# Designing a minibinder against the chi subunit of DNA polymerase III

This site on the chi subunit of bacterial DNA polymerase III poses a mixed chemical problem. Aromatic rings lie beside a polar loop and an acidic side chain, so a binder must cover nonpolar surface while replacing the hydrogen bonds that water provides. All structures and binding changes here are computed predictions, not observations.

Target sequence: MYRDTCKSIHSFFRVKAGKQQITLYPHCLMNIYFAETTVAEQRGLLCRWTERFYMEKKRVQIFVDSMAAAQLIDQVLWTYSQSSFIPHVIFSAGTGGKPPGEPVLITPGEFKLAGFETVICDSPADLLFMSKFETAVHFILRDDTERMQQSRVMWQRARDSGFNPVHVQYEKN

Starting binder sequence: GLREEAEEAEGRWKQAVADPQQQRREQGKLSPEELERFKQAITQKHRDYIRKEDAYEEALARAQ

Modelled complex:
């Protein structure tokens, strides 16, 4: 009955395509939010998602694809809100040592830290990386044609792979 | 003890957050210099709190 459209292979309904069986059930329980925004508004919306998760007592990784993006987001998180001063810091995998205790870490590169089950992606991240978290946020840039197409492809792959993509419509501020 | 130290550190962190909130309500915005001072204080006090909380939790675990 629950042949859900997530394309996951339930433990009872494994894919048999003449190859080894693939079990995807862990991914059916995680959500990937596809949040519509614009190039100009994306980082403000990222901060609002970060605040929401922080208020829910979640520890958050913010994935970035460069140190320049990390530094910008670090600054924007201090200034986006008149009352929000969420503790955060940049953490790079190559530094060694124990990760900082801050509840929000800006992390260059696709790696998951123990104890962090939420990731917000400032730039498109690999779907398998995002799937390691209980919750991921991906931004659809409605004013960038190439990024829109990349998001459509990622959406279809998420559905086909048994993830739960959730569309969040554009909210104009 | 360690519990009280963690609670006191938490209070100092929350005050460090409240200070810029109050100043922005009174003046409308923060100068870049003020913001930098508040960022540094918040970061320092939060790290102090995490250190004290970790010490307390470690002591609790050892007593098990």
């Amino acid at each position: 009955m629950y042949r859900d459209t997530c394309k996951s292979i339930h433990s009872f309904f494994r894919v048999k395509a003449g190859k080894q069986q693939i079990t995807l059930y862990p991914h059916c329980l995680m959500n990937i939010y596809f949040a519509e925004t614009t190039v100009a508004e994306q980082r403000g919306l990222l901060c609002r998602w970060t605040e929401r998760f922080y208020m829910e007592k979640k520890r958050v990784q913010i994935f970035v694809d460069s140190m320049a993006a990390a530094q910008l987001i670090d600054q924007v998180l201090w200034t986006y809100s008149q009352s929000s001063f969420i503790p955060h810091v940049i953490f790079s995998a190559g530094t060694g040592g124990k990760p900082p205790g801050e509840p929000v870490l800006i992390t260059p590169g696709e790696f998951k830290l123990a104890g962090f089950e939420t990731v917000i992606c400032d730039s498109p991240a690999d779907l398998l990386f995002m799937s390691k978290f209980e919750t991921a946020v991906h931004f659809i840039l409605r004013d960038d044609t190439e990024r829109m197409q990349q998001s459509r492809v990622m959406w279809q792959r998420a559905r086909d792979s048994g993830f739960n993509p959730v569309h969040v419509q554009y909210e104009k501020n | 003890g360690l519990r009280e130290e963690a609670e006191e550190a938490e209070g100092r962190w929350k005050q460090a957050v409240a200070d810029p909130q109050q100043q922005r309500r009174e003046q409308g915005k923060l100068s870049p210099e003020e913001l930098e001072r508040f960022k540094q204080a918040i970061t320092q006090k939060h790290r102090d709190y995490i250190r004290k909380e970790d010490a307390y939790e470690e002591a609790l675990a050892r007593a098990q």

The 64-residue binder uses two helices to reach the target's W78, its loop from S81 to P87, and E102. Each round makes one substitution in the parent, the best design so far.

## Round 1: L35→E

The binder's L35, in helix 2, grazes the target's W78, T79 and F85. The predicted binding outlook for L35→E is strongly negative. The variant cannot be placed reliably on the target, perhaps because a carboxylate is costly to shield from water beside aromatic rings.

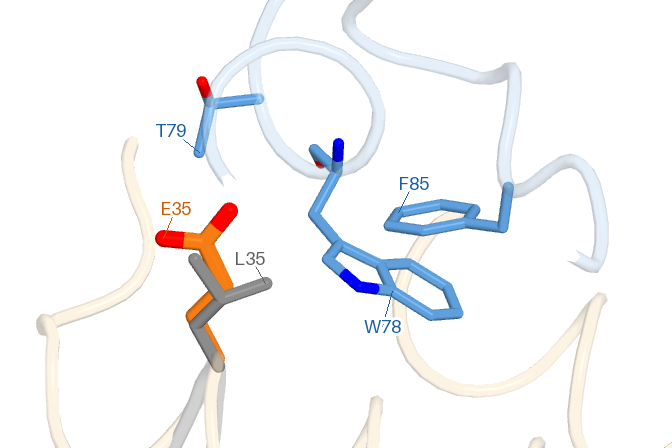
L35→E overlaid on the parent's pose near W78, T79 and F85, with the old side chain gray, the new one orange and target residues blue. Each close-up shows one of several predicted models, with close polar atoms joined by dashes; some don't hold up in repeat predictions, and the text doesn't count them.

## Round 2: R47→H

R47, in binder helix 2, forms a salt bridge with the target's E102. Following R47→H, predicted binding is sharply reduced. No dependable pose emerges. Histidine is shorter and mostly uncharged, so it probably cannot sustain the ion pair.

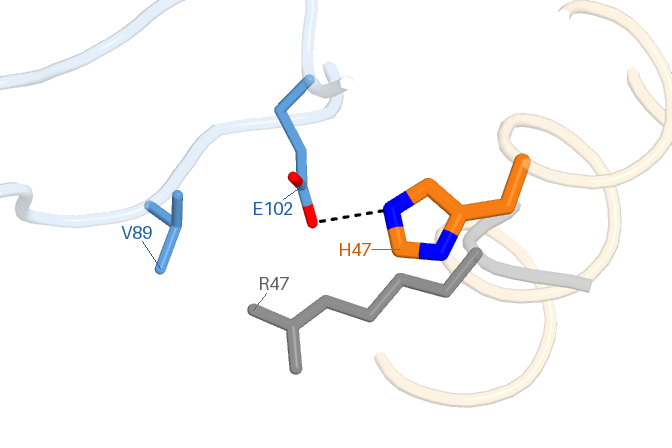
R47→H with target residues V89 and E102.

## Round 3: W13→F

W13, in binder helix 1, rests against the target's P87. The W13→F variant is predicted to perform better than the parent. Phenylalanine keeps the contact, an aromatic ring being a natural partner for proline. The smaller ring may fit more easily, though the contacts do not explain the gain. F13 is carried forward.

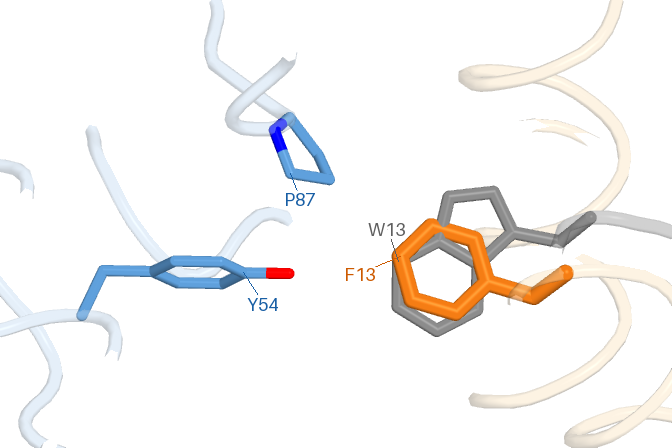
W13→F with target residues Y54 and P87.

## Round 4: R47→Y

In the new parent, R47 lies against the target's E102 as well as pairing with its charge. The computed verdict on R47→Y is much weaker binding. The pose becomes uncertain. Tyrosine can donate a hydrogen bond but, like histidine, presumably cannot replace arginine's positive charge.

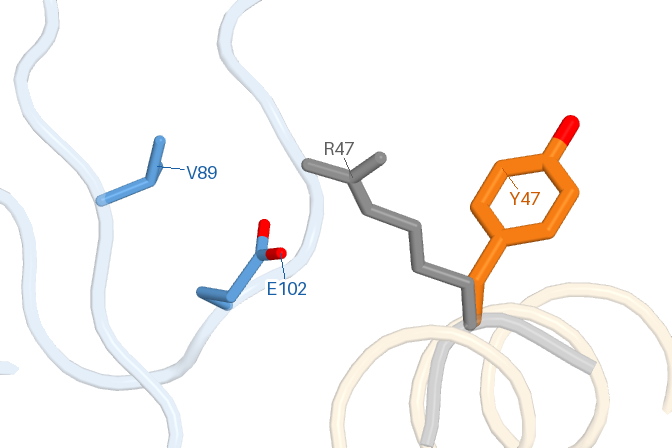
R47→Y with target residues V89 and E102.

## Round 5: L35→D

The binder's L35 still sits at the fringe of the target's W78, T79 and F85. With L35→D, modelled association is heavily disfavored relative to the parent. No reliable placement is found. Both acids fare poorly here, suggesting that this position resists negative charge or needs leucine's nonpolar bulk.

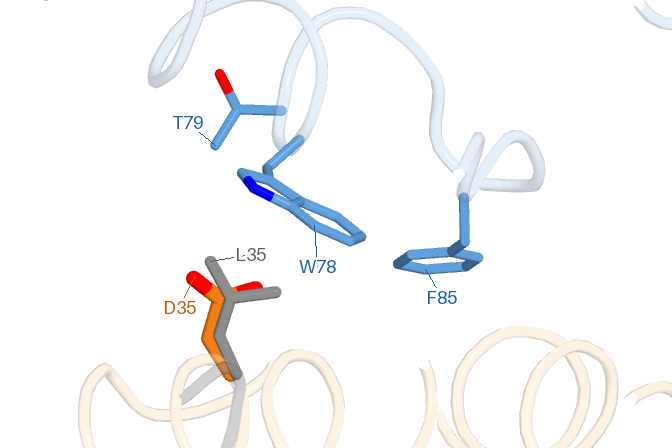
L35→D overlaid on the parent's pose near target residues W78, T79 and F85.

## Round 6: P20→E

P20, in binder helix 1, touches the target's F85. The predicted outlook for P20→E is strongly negative. The complex has no trustworthy arrangement, plausibly because glutamate brings a longer, charged side chain up against a nonpolar ring.

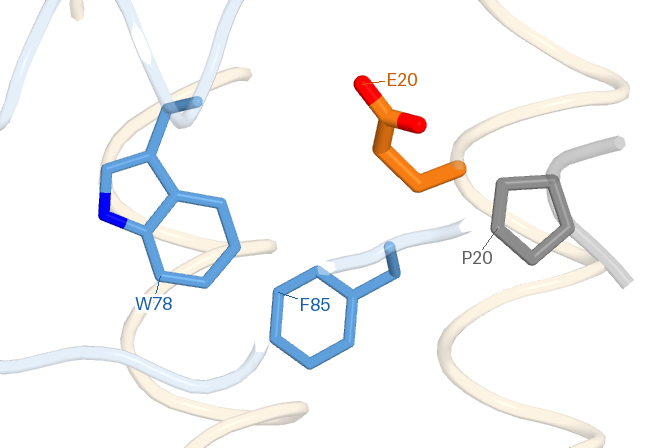
P20→E with target residues W78 and F85.

## Round 7: K39→Y

K39, in binder helix 2, lies against the target's W78. Following K39→Y, computed binding drops steeply. The binder's placement is left in doubt. Lysine's flexible, positively tipped chain may suit the indole ring in a way that rigid tyrosine cannot.

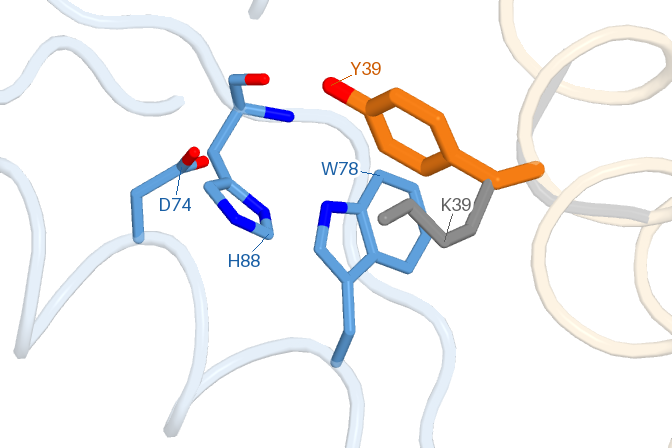
K39→Y overlaid on the parent's pose near target residues D74, W78 and H88.

## Round 8: R47→V

The binder's R47 supplies the salt bridge to the target's E102. The R47→V variant is predicted to perform far worse than the parent. Again there is no credible pose. Valine lacks both reach and charge, and the three replacements together point to a need for a long cation.

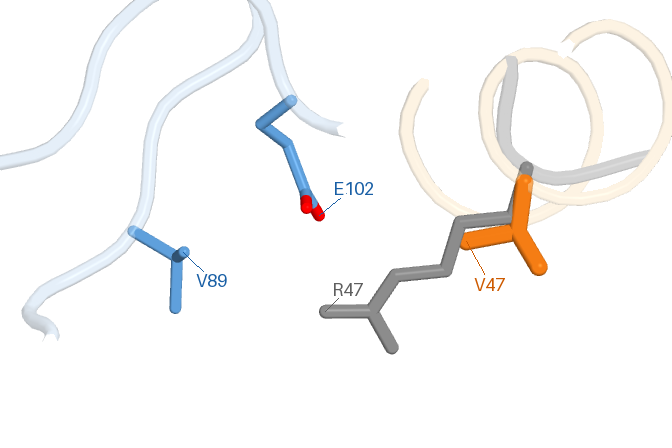
R47→V with target residues V89 and E102.

## Round 9: R24→K

R24, in binder helix 1, hydrogen-bonds to the target's backbone at S81 and Q82, and both touches and hydrogen-bonds to the Q82 side chain. The modelled verdict on R24→K is greatly reduced binding. The pose is unresolved. Lysine preserves the charge, so what matters is probably arginine's broad guanidinium group, which can reach several acceptors at once.

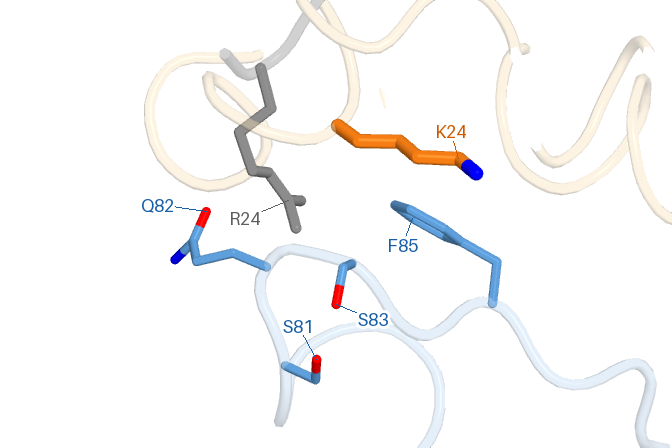
R24→K overlaid on the parent's pose near target residues S81, Q82, S83 and F85.

## Round 10: T43→E

T43, in binder helix 2, only brushes the target's W78 and E102. With T43→E, predicted association is strongly disfavored. No convincing complex forms in the model. Repulsion between the new carboxylate and E102 is a likely cause.

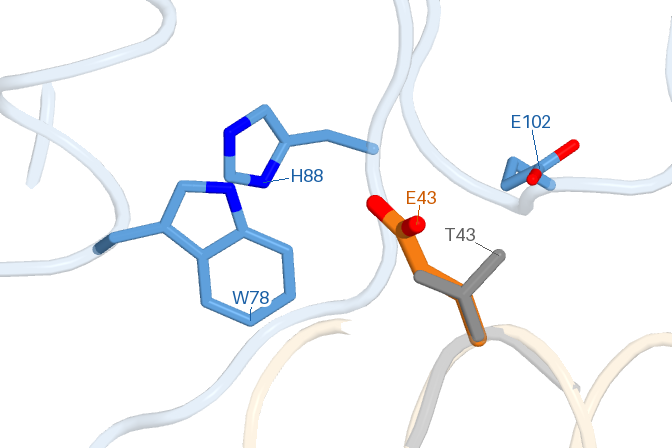
T43→E overlaid on the parent's pose near target residues W78, H88 and E102.

## Round 11: F13→E

The binder's F13 covers the target's P87. The computed outlook for F13→E is very poor. The variant has no dependable placement. Both tryptophan and phenylalanine support this contact, so exchanging a ring for a charge probably removes needed nonpolar cover.

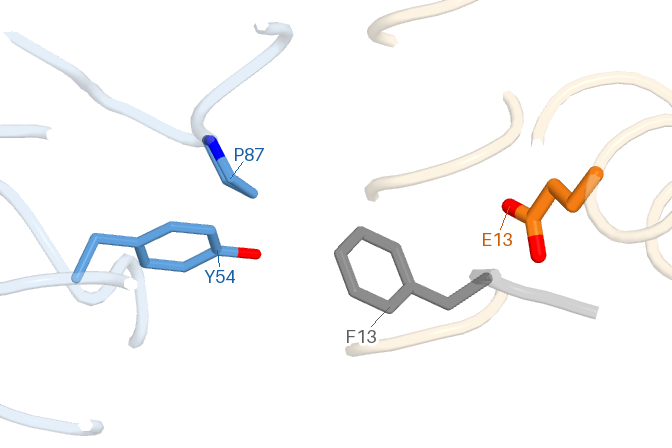
F13→E overlaid on the parent's pose near target residues Y54 and P87.

## Round 12: L30→W

L30, in the loop between the binder's helices, makes glancing contact with the target's F85. Following L30→W, predicted binding falls sharply. The pose is too uncertain to interpret. Tryptophan may be too bulky here or may distort the loop.

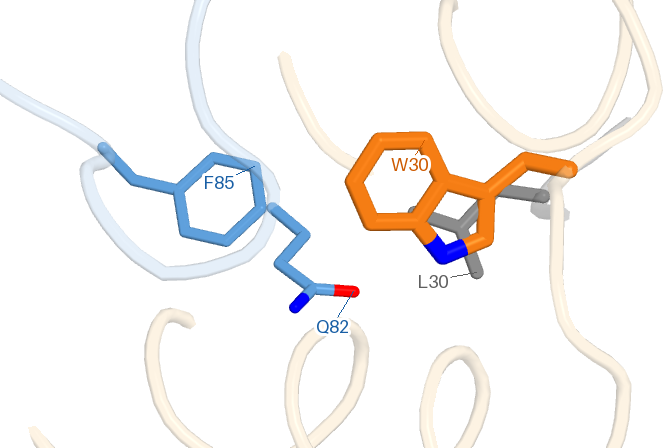
L30→W with target residues Q82 and F85.

## Round 13: Y49→W

Y49, in binder helix 2, has no persistent contact with the target. The Y49→W variant is predicted to outperform the parent. Tryptophan makes no lasting contact either, so the interface does not explain the gain, though an effect on the binder's own fold is possible. W49 is carried forward.

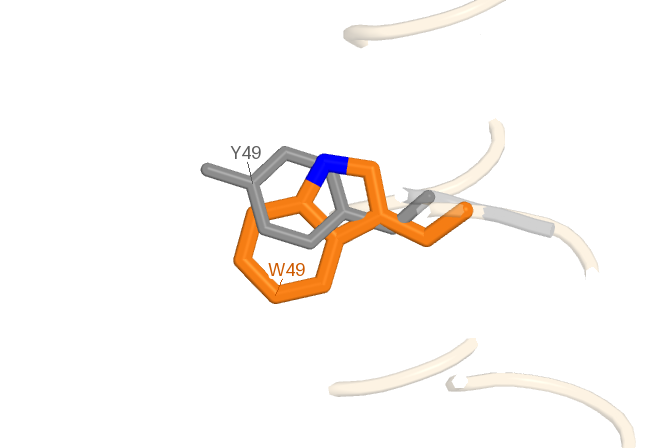
Y49→W, with no target residue close enough to be drawn.

## Round 14: P20→A

The binder's P20 meets the ring of the target's F85. The computed verdict on P20→A is improved binding. Alanine keeps that contact while the surroundings shift. The binder's R24 trades its backbone hydrogen bond at Q82 for one at W78 and now leans on F85. The binder's G28 backbone gains a hydrogen bond to Q82, while its I42 loses touch with W78.

Alanine stays small and nonpolar, unlike glutamate, and suits a helix better than proline, which may let helix 1 settle against the target. A20 is carried forward.

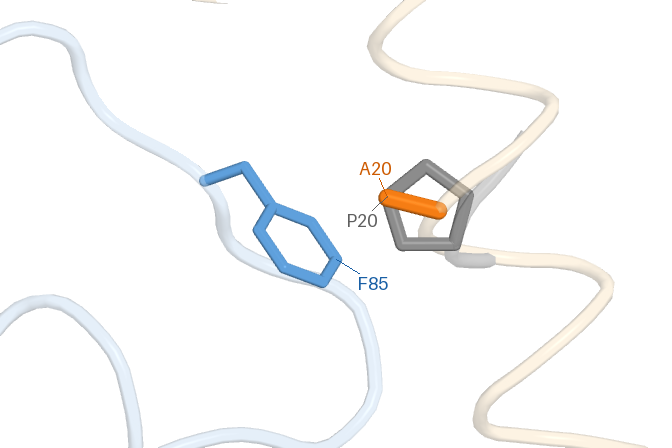
P20→A with target residue F85.

## Round 15: Q21→Y

Q21, in binder helix 1, hydrogen-bonds to the target's S83 backbone and touches S83 and F85. With Q21→Y, modelled association is disfavored relative to the parent. Tyrosine still touches S83 but loses the hydrogen bond and the F85 contact, and the bond from the binder's G28 to Q82 also disappears. Glutamine's slim amide appears to fit this loop better than a ring.

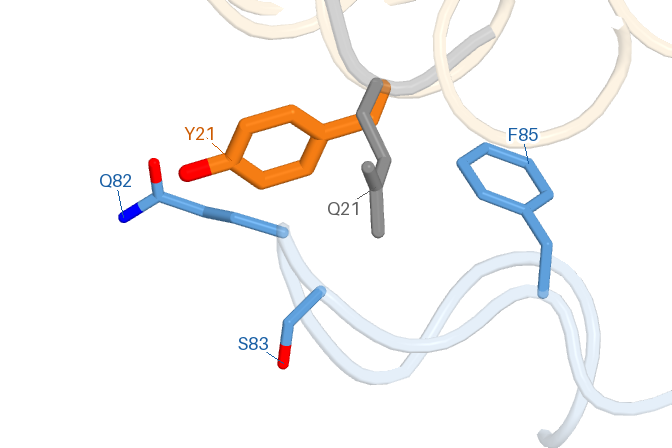
Q21→Y with target residues Q82, S83 and F85.

## Round 16: T43→H

The binder's T43 remains only lightly engaged with the target's W78 and E102. The predicted outlook for T43→H is about neutral. Histidine contacts the target's W78, P87, H88 and E102, hydrogen-bonding to the H88 backbone and to E102. Elsewhere, the binder's R24 adds backbone hydrogen bonds at Q82 and S84, and its L35 settles against W78.

Histidine avoids the repulsion suspected for glutamate, yet the added contacts bring no clear gain, perhaps because burying polar groups offsets them. The parent keeps T43.

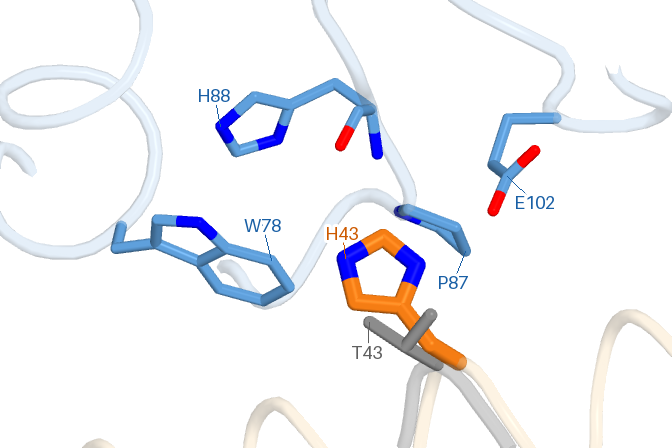
T43→H with target residues W78, P87, H88 and E102.

## The final design

The best design combines W13→F/P20→A/Y49→W. It is predicted to bind far better than the start, and its modelled interface is well defined.

Final binder sequence: GLREEAEEAEGRFKQAVADAQQQRREQGKLSPEELERFKQAITQKHRDWIRKEDAYEEALARAQ

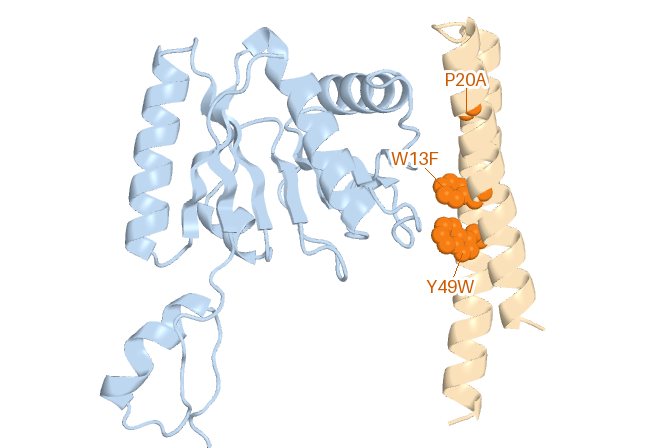
The whole final complex, with the target pale blue, the binder pale orange and side chains that differ from the start as orange spheres.

## What this target wants from a binder

The predictions favor nonpolar cover for the target's F85 and P87. The binder's A20, L30 and I42 surround F85, while F13 and H46 meet P87 and K39 lies along W78. Moderate size seems best, with phenylalanine preferred to tryptophan at binder position 13, leucine to tryptophan at 30, and alanine to proline at 20.

The polar positions appear more exacting. The models favor arginine at 24 for the target's backbone at W78 and S81, glutamine at 21 for the S83 backbone, and arginine at 47 for E102. Tryptophan at 49 is favored without steadily touching the target.

The predictions argue against acids at binder positions 13, 20, 35 and 43, against tyrosine at 21 or 39, and against replacing arginine 24 or 47. Even a light contact can be sensitive to substitution, and extra contacts alone need not improve predicted binding.